# Mutating a nanobody against a cyanobacterial DUF5678 protein

Target, a DUF5678 domain-containing protein from Cyanophyceae: MTDSISQEQAQEMLRWLNKNRDTVLDLYKNQYIAYNEKGVIAHGENLQNVLEEANTTNQEFVIYLVPSCRYSIQILPIQV

Starting nanobody binder, numbered sequentially along the chain: EVQLVESGGGLVQAGGSLRLSCVASGIGADLLQMAWYRQPPGNERDWVATIVEDYTRYADSVKGRFTVSRDNAKNTLYLQMNSLEPEDTATYYCWDAQRDIWGQGTLVTVSS

Predicted complex (target, then binder):
Amino acid sequence: MTDSISQEQAQEMLRWLNKNRDTVLDLYKNQYIAYNEKGVIAHGENLQNVLEEANTTNQEFVIYLVPSCRYSIQILPIQV
Amino acid sequence: EVQLVESGGGLVQAGGSLRLSCVASGIGADLLQMAWYRQPPGNERDWVATIVEDYTRYADSVKGRFTVSRDNAKNTLYLQMNSLEPEDTATYYCWDAQRDIWGQGTLVTVSS
Repeated sequence: MTDSISQEQAQEMLRWLNKNRDTVLDLYKNQYIAYNEKGVIAHGENLQNVLEEANTTNQEFVIYLVPSCRYSIQILPIQV
Repeated sequence: EVQLVESGGGLVQAGGSLRLSCVASGIGADLLQMAWYRQPPGNERDWVATIVEDYTRYADSVKGRFTVSRDNAKNTLYLQMNSLEPEDTATYYCWDAQRDIWGQGTLVTVSS
């Protein structure tokens, strides 16, 4: 069952990712993570396994495939 | 280096449809992990949709009206926008989440 997420939650998730980008790159490079504004709730190299684990938590999440080390090329803008 | 170029924006009446394109170029472009965002005039950039492989998610405000898809042969990401409303007026951006790269945007204006 596919649920949508609110704009406020999506913004908080993106903000969390940007704030924690160095840590995420260090811990999870080349892995999928399922995360939300509170943190990473599942991770691994296989997308289906990550989705299955994250879905057991009953939390809203988005998937992000962590790159190997490209975050310094472009930084996401932070709007005020 | 990878570059993203959005196109397909324009003026459309409420209830109408538009299809946006985001063409990726450069060595290593694969469109594996992409998103659409939009920035209404005078506002923050809002998330619209995400695609990672075959996994998709949509913002509440667009679910059921917008569809993201990918054509790997053309290195192009699409956003099909149906049942457009004036509140959908914004500059639409594609984002390569793998490389953290944004396109320059394409303006969509929905009139009453």

Nothing was measured: a model predicted every structure and every change in binding.

## 1. E53L+Y55L

In the binder's CDR2 loop, Glu53 hydrogen-bonded to target Tyr32 and touched Leu47, while the binder's Tyr55 lay against target Leu51, Phe61 and Ile63. With leucine at both positions, predicted binding was weaker than for the starting design. No reliable complex emerged, but losing both a hydrogen bond and an aromatic ring was a plausible cause.

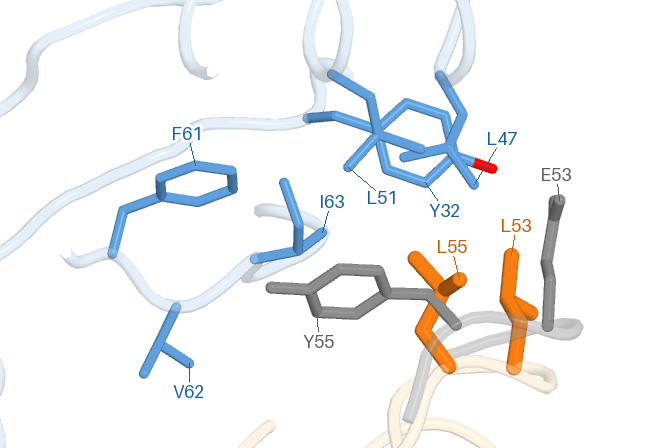
E53L+Y55L near target Tyr32, Leu47, Leu51 and Ile63, with old side chains gray, new ones orange and target residues blue. Throughout, dashed lines are the polar contacts of just the one model drawn; the text counts only contacts that most of the models share.

## 2. D100N

Asp100, in CDR3, rested against target Gln74. Changing it to asparagine left predicted affinity about the same. Asn100 only grazed target Arg21, Ile73 and Ile75, and the negative charge had apparently contributed little.

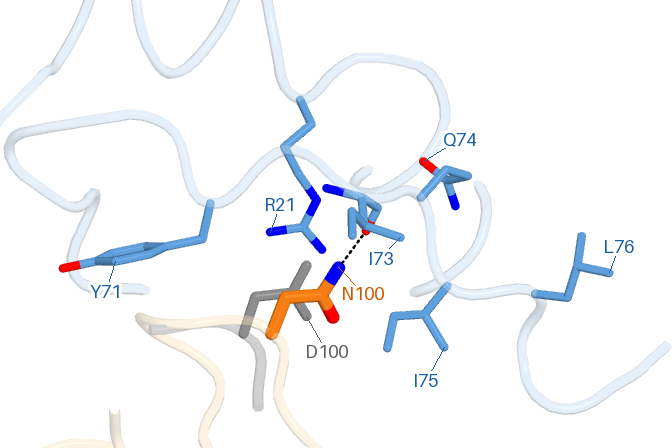
D100N beside target Arg21, Ile73, Gln74 and Ile75.

## 3. V52I

Val52 of CDR2, which touched target Tyr32 and Ile63, became the slightly larger isoleucine. Predicted binding hardly changed. Ile52 kept only the contact with target Ile63, while binder Arg99 reached target Tyr71, perhaps an even trade.

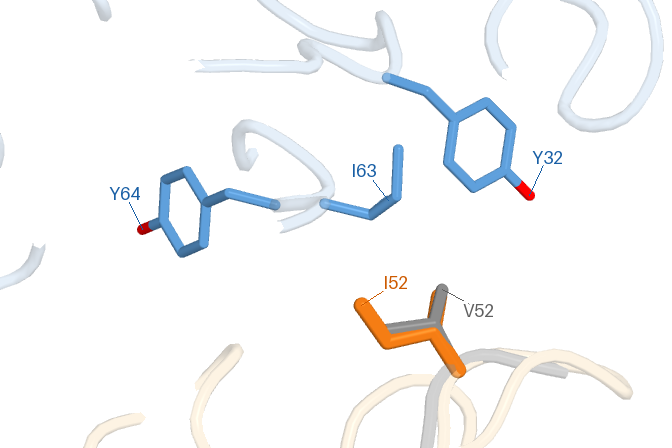
V52I with target Tyr32, Ile63 and Tyr64.

## 4. Q98Y

Tyrosine replaced Gln98, a CDR3 residue lying against target Pro67. The mutant roughly matched the starting design in predicted affinity. Its ring touched target Leu65, Pro67 and Tyr71, so broader contact did not by itself bring a gain.

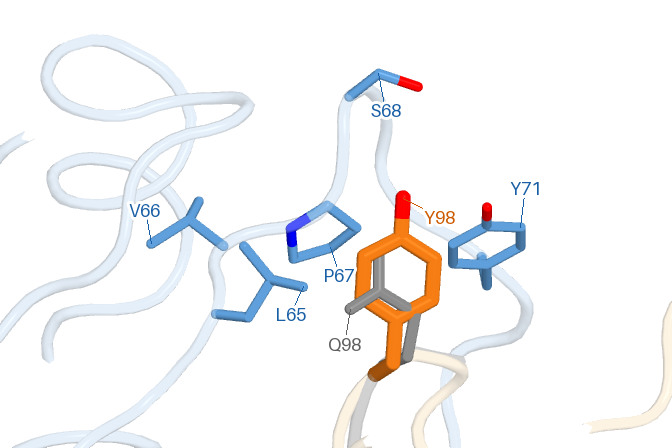
Q98Y near target Leu65, Pro67 and Tyr71.

## 5. Q33W+A59V

Gln33 of CDR1 touched target Tyr64 and Leu65 and hydrogen-bonded to the latter's backbone; Ala59 of CDR2 merely brushed target Ser4, Ile5 and Gln7. Predicted affinity decreased when they became tryptophan and valine, and the binder could not be placed with confidence. The bulky ring may have disrupted the backbone bond, although valine could also have been responsible.

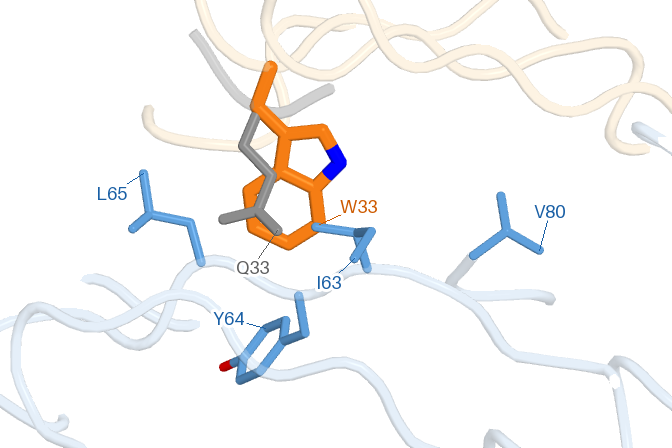
Q33W beside target Ile63, Tyr64 and Leu65.

## 6. V52I+D100N

This mutant combined two earlier mutations, at binder Val52 (against target Tyr32 and Ile63) and binder Asp100 (against target Gln74). Predicted binding stayed level. The binder nevertheless sat differently: its Ile52 touched target Leu47 and Ile63, and its Asn100 met the target's helical Ala10 and hydrogen-bonded to neighboring Gln11. Such movement after modest mutations suggested a loosely defined binding mode.

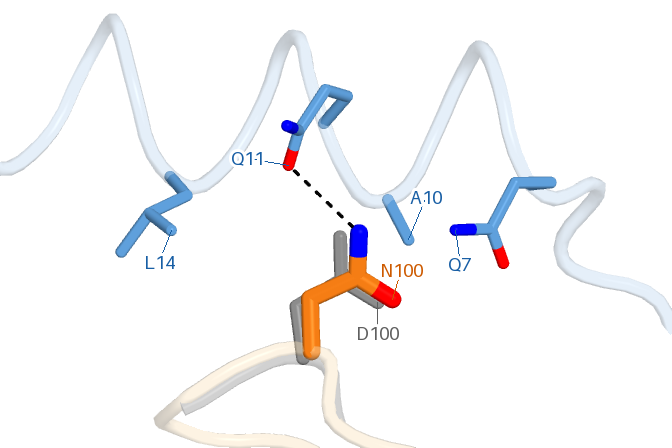
D100N near target Ala10 and Gln11, with the old binder superimposed on the new pose.

## 7. E53L+R57G

Arg57 of CDR2 formed a salt bridge with target Glu60 and a hydrogen bond to the backbone of Phe61. It became glycine, while binder Glu53, the partner of target Tyr32 and Leu47, became leucine. The result was weaker predicted binding, with no dependable structure. Stripping polar interactions from both positions may have loosened the loop's hold.

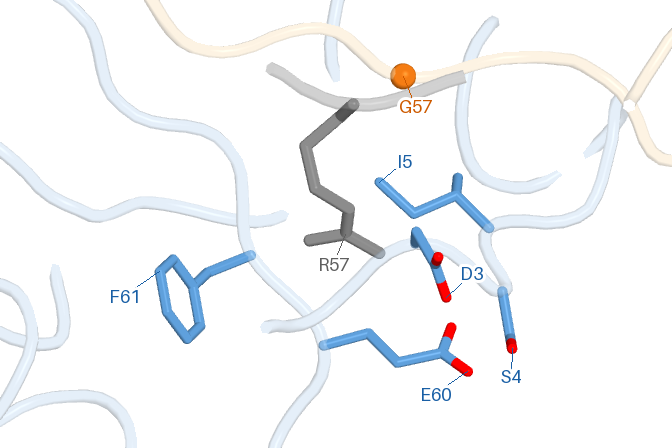
R57G with target Glu60 and Phe61.

## 8. L32M

Leu32 of CDR1 leaned on target Leu65. Methionine in its place made no appreciable difference to predicted affinity. Met32 had no lasting target contact, but binder Trp95 and Arg99 picked up target Leu14 and Tyr71, respectively, possibly compensating.

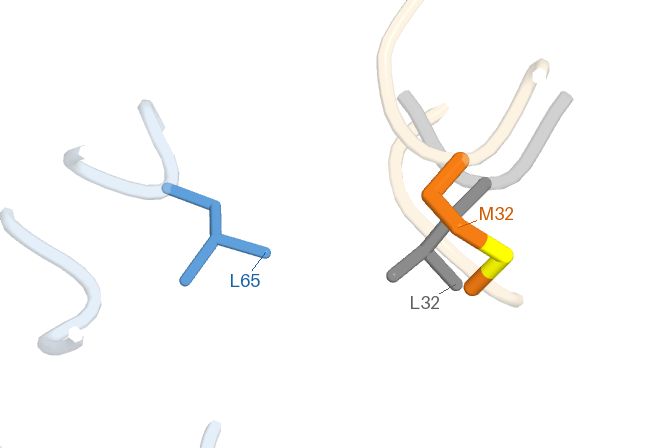
L32M beside target Leu65.

## 9. E53R+D100S

Arginine reversed the charge of binder Glu53, next to target Tyr32 and Leu47, and serine shortened binder Asp100, next to target Gln74. Predicted affinity decreased, and the binder's placement was uncertain. Every mutant lacking Glu53 had fared worse, hinting that its hydrogen bond mattered, but each also carried a second mutation.

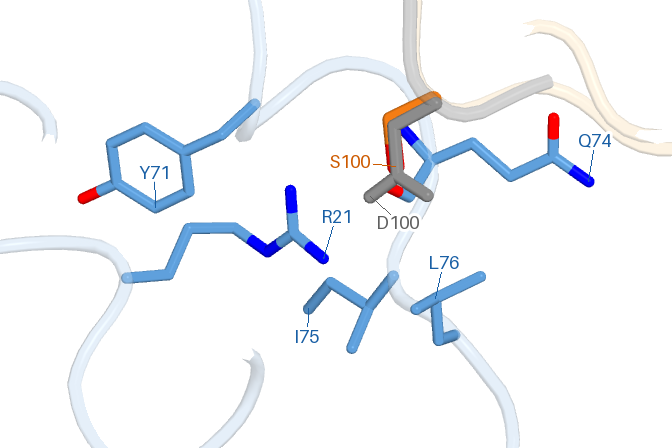
D100S near target Gln74, with the mutant superimposed on the earlier design's pose.

## 10. A97Q

The starting sequence was still the best design so far, and its CDR3 residue Ala97 scarcely reached target Tyr64. With glutamine there, predicted binding was stronger, and A97Q was carried forward.

In a shifted pose, Gln97 touched target Leu17 and Tyr64 and hydrogen-bonded to Tyr35 and the Ile63 backbone. The binder's backbone at positions 97 and 98 also bonded to target Arg21. These additions probably outweighed contacts lost by binder Leu32, Val52 and Glu53.

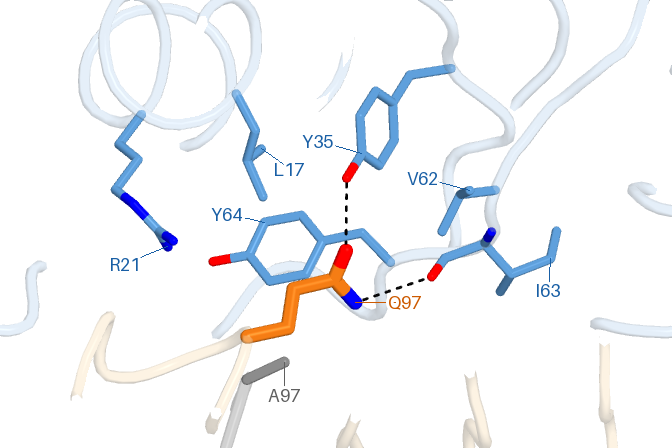
A97Q among target Leu17, Arg21, Tyr35, Ile63 and Tyr64.

## 11. Q98F

Binder Gln98 now touched target Pro67 and bonded through its backbone to target Arg21. Phenylalanine here decreased predicted affinity relative to the A97Q design. The ring met target Leu65, Pro67 and Tyr71, but the Arg21 bond disappeared, as did a salt bridge between binder Lys63 and target Asp3. Added nonpolar contact apparently did not repay those losses.

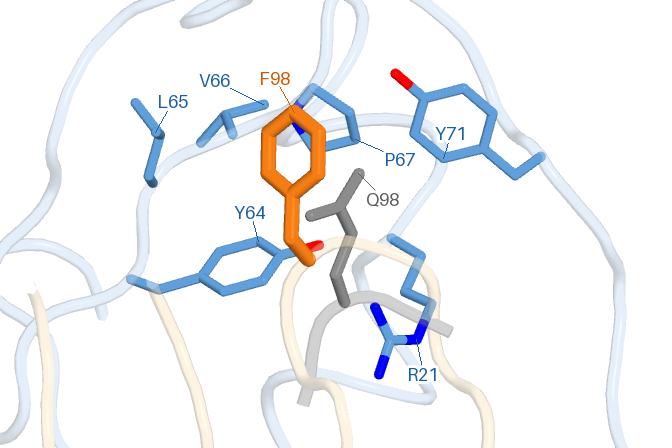
Q98F with target Arg21, Leu65, Pro67 and Tyr71.

## 12. V52W+Y55V

Binder Val52, against target Ile63, grew to tryptophan, while binder Tyr55, against target Leu51 and Ile63, shrank to valine. Predicted binding became far weaker. Without a trustworthy structure, crowding at position 52 and a gap at 55 both remained possible explanations.

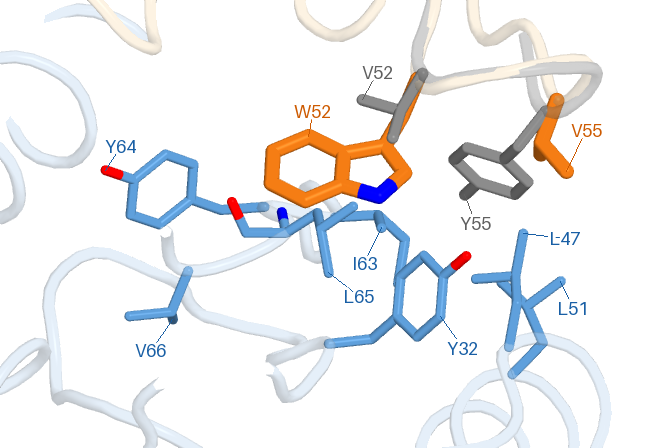
V52W+Y55V near target Tyr32, Leu51 and Ile63, with the mutant overlaid on the earlier design's pose.

## 13. G28L+Y55L

Leucine replaced both Gly28 of CDR1, which had no persistent target contact, and binder Tyr55, which covered target Leu51 and Ile63. A large decrease in predicted affinity followed, and no convincing complex formed. All the mutants with an aliphatic residue at 55 had lost ground, suggesting a preference for a ring, though none changed that position alone.

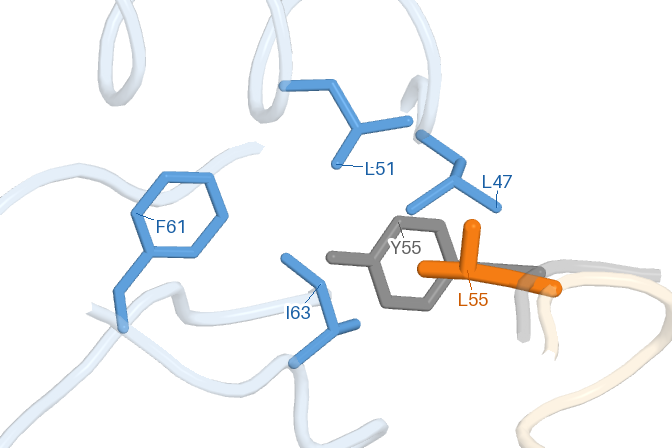
Y55L beside target Leu51, Phe61 and Ile63.

## 14. Y55W+Y58R

Binder Tyr55, on target Leu51 and Ile63, became tryptophan, and Tyr58, a CDR2 residue without a stable target partner, became arginine. Predicted affinity increased, and both mutations joined A97Q in the best design so far.

Trp55 spanned target Leu51, Val62 and Ile63. Binder Arg58 made backbone-to-backbone hydrogen bonds with target Asp3 and Ile5, plus a salt bridge to Asp3. As the pose shifted, binder Val52 and Glu53 regained their lost contacts, while Arg57 and Lys63 lost their salt bridges and Gln97 left target Leu17. Wider hydrophobic coverage, a grip on the target's N-terminal loop, or both could explain the gain.

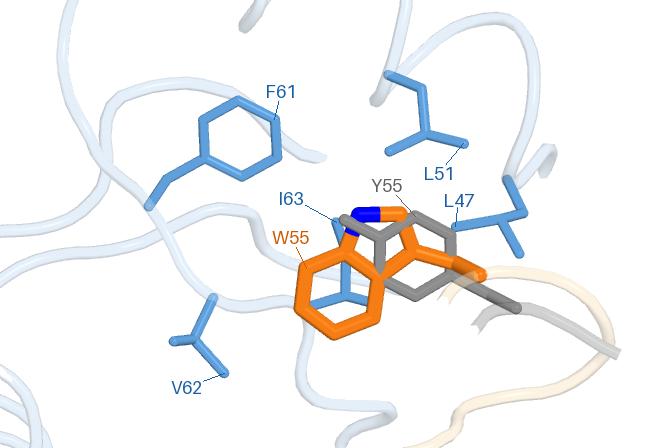
Y55W with target Leu51, Val62 and Ile63.

## 15. Q97L+D100S

By now binder Gln97 touched target Tyr64 and bonded through its backbone to target Gln74, while binder Asp100 only skimmed target Ile73, Gln74 and Ile75. Substituting leucine and serine left predicted binding essentially unchanged, and neither was kept. Leu97 found no consistent partner, and Ser100 touched target Gln74. Glutamine at 97 perhaps mattered less in this pose than when first introduced.

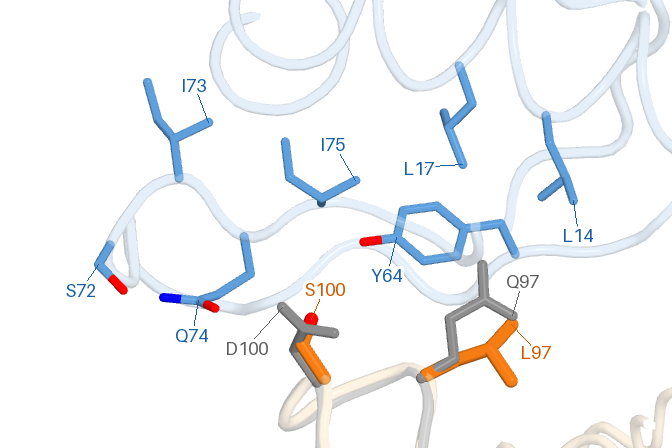
Q97L+D100S near target Tyr64, Ile73, Gln74 and Ile75.

## 16. W55D

Aspartate replaced binder Trp55, which lay across target Leu51, Val62 and Ile63. Predicted affinity decreased sharply. Asp55 made only glancing contact with target Leu51 and Ile63, and binder Asp60 lost hydrogen bonds to the backbone of target Ile5 and Ser6. A small, charged group probably suited this hydrophobic patch poorly, and contacts regained by binder Arg57 and Lys63 did not compensate.

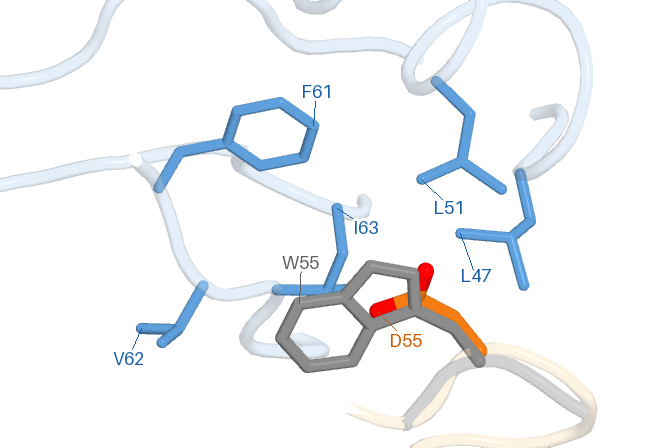
W55D beside target Leu51, Val62 and Ile63.

## 17. R57H

Binder Arg57 rested on target Asp3 and Ser4. With histidine instead, predicted binding was much weaker. His57 touched only target Ile5. Being shorter and mostly uncharged, it was likely a poor match for a site flanked by the target's acidic Asp3 and Glu60.

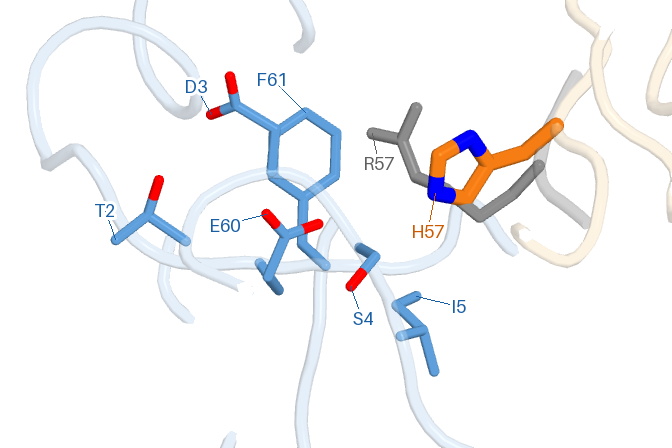
R57H among target Asp3, Ser4, Ile5 and Glu60.

## 18. R57K+D100L

Lysine replaced binder Arg57, on target Asp3 and Ser4, and leucine replaced binder Asp100, at the fringe of target Ile73, Gln74 and Ile75. The pair gave stronger predicted binding, making this mutant the best design so far.

Lys57 formed a salt bridge with target Glu60, hydrogen-bonded to the backbones of Thr2 and Phe61, and ran along Asp3, Ser4 and Ile5. Binder Leu100 met target Tyr71, while binder Glu53 lost its packing against target Tyr32 but kept the hydrogen bond. Lysine may have helped by linking two target loops, and leucine by adding nonpolar contact; neither was tested alone.

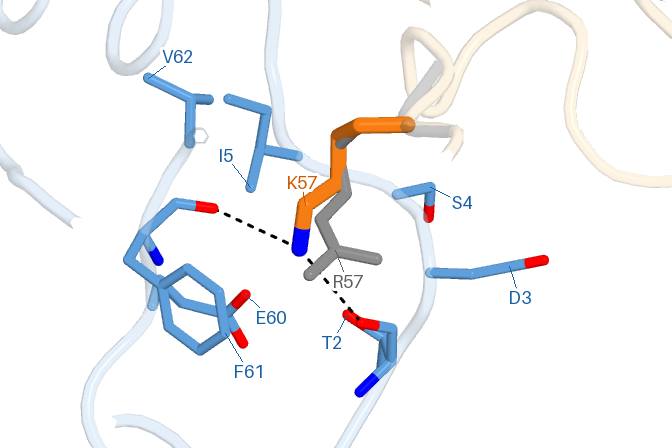
R57K with target Thr2, Asp3, Glu60 and Phe61.

## 19. V52I+K57F

Binder Val52, touching target Tyr32 and Ile63, became isoleucine, and binder Lys57, linking the target's N-terminal loop to Glu60 and Phe61, became phenylalanine. Predicted affinity decreased greatly, and the binding geometry was unresolved. Because V52I had been neutral in the starting design, the likelier cause was phenylalanine, whose side chain offers neither a charge nor a hydrogen-bond donor.

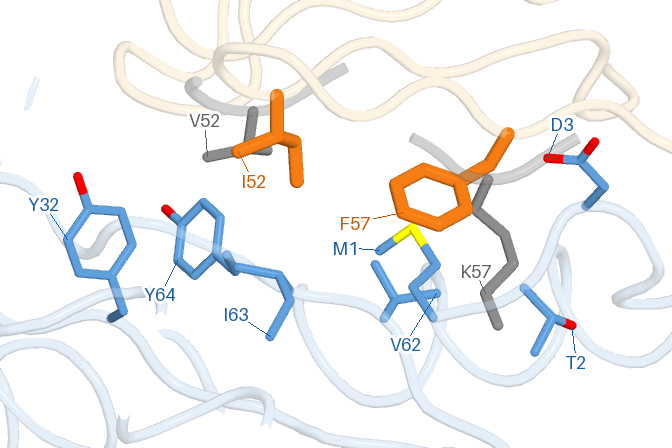
V52I+K57F near target Thr2, Asp3, Tyr32 and Ile63.

## What the predictions favored

The best design overall was mutant 18, carrying Y55W+R57K+Y58R+A97Q+D100L. Its interface was modelled with confidence, and its predicted binding was far stronger than the starting design's.

Final sequence: EVQLVESGGGLVQAGGSLRLSCVASGIGADLLQMAWYRQPPGNERDWVATIVEDWTKRADSVKGRFTVSRDNAKNTLYLQMNSLEPEDTATYYCWDQQRLIWGQGTLVTVSS

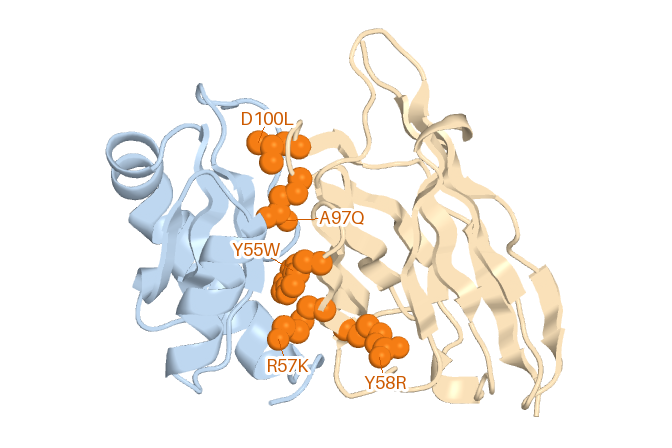
The final complex, with the target pale blue, the binder pale orange and side chains that differ from the start as orange spheres.

The clearest preferences lay in the binder's CDR2. The predictions favored a large aromatic residue at 55, over target Leu51, Val62 and Ile63, and a long, positively charged one at 57, between target Asp3 and Glu60. A compact hydrophobic residue at 52, glutamate at 53 facing target Tyr32, and arginine at 58 facing target Asp3 also fitted, on less direct evidence.

Around this core, binder Gln33 bonded to the backbone of target Leu65. The framework's Trp47 and Asp60 held the target's N-terminal region, and binder Tyr37, Trp95 and Trp102 met target Pro77, though these five were never varied. In CDR3, glutamine at 97 helped initially but later seemed replaceable, and position 100 accepted several side chains, including leucine against target Tyr71.

The predictions argued against small or acidic residues at binder position 55 and against losing the positive charge at 57. Aromatic rings at 98 added contacts without benefit, and replacing Glu53 or Gln33 looked risky, although those mutations were only tried in pairs.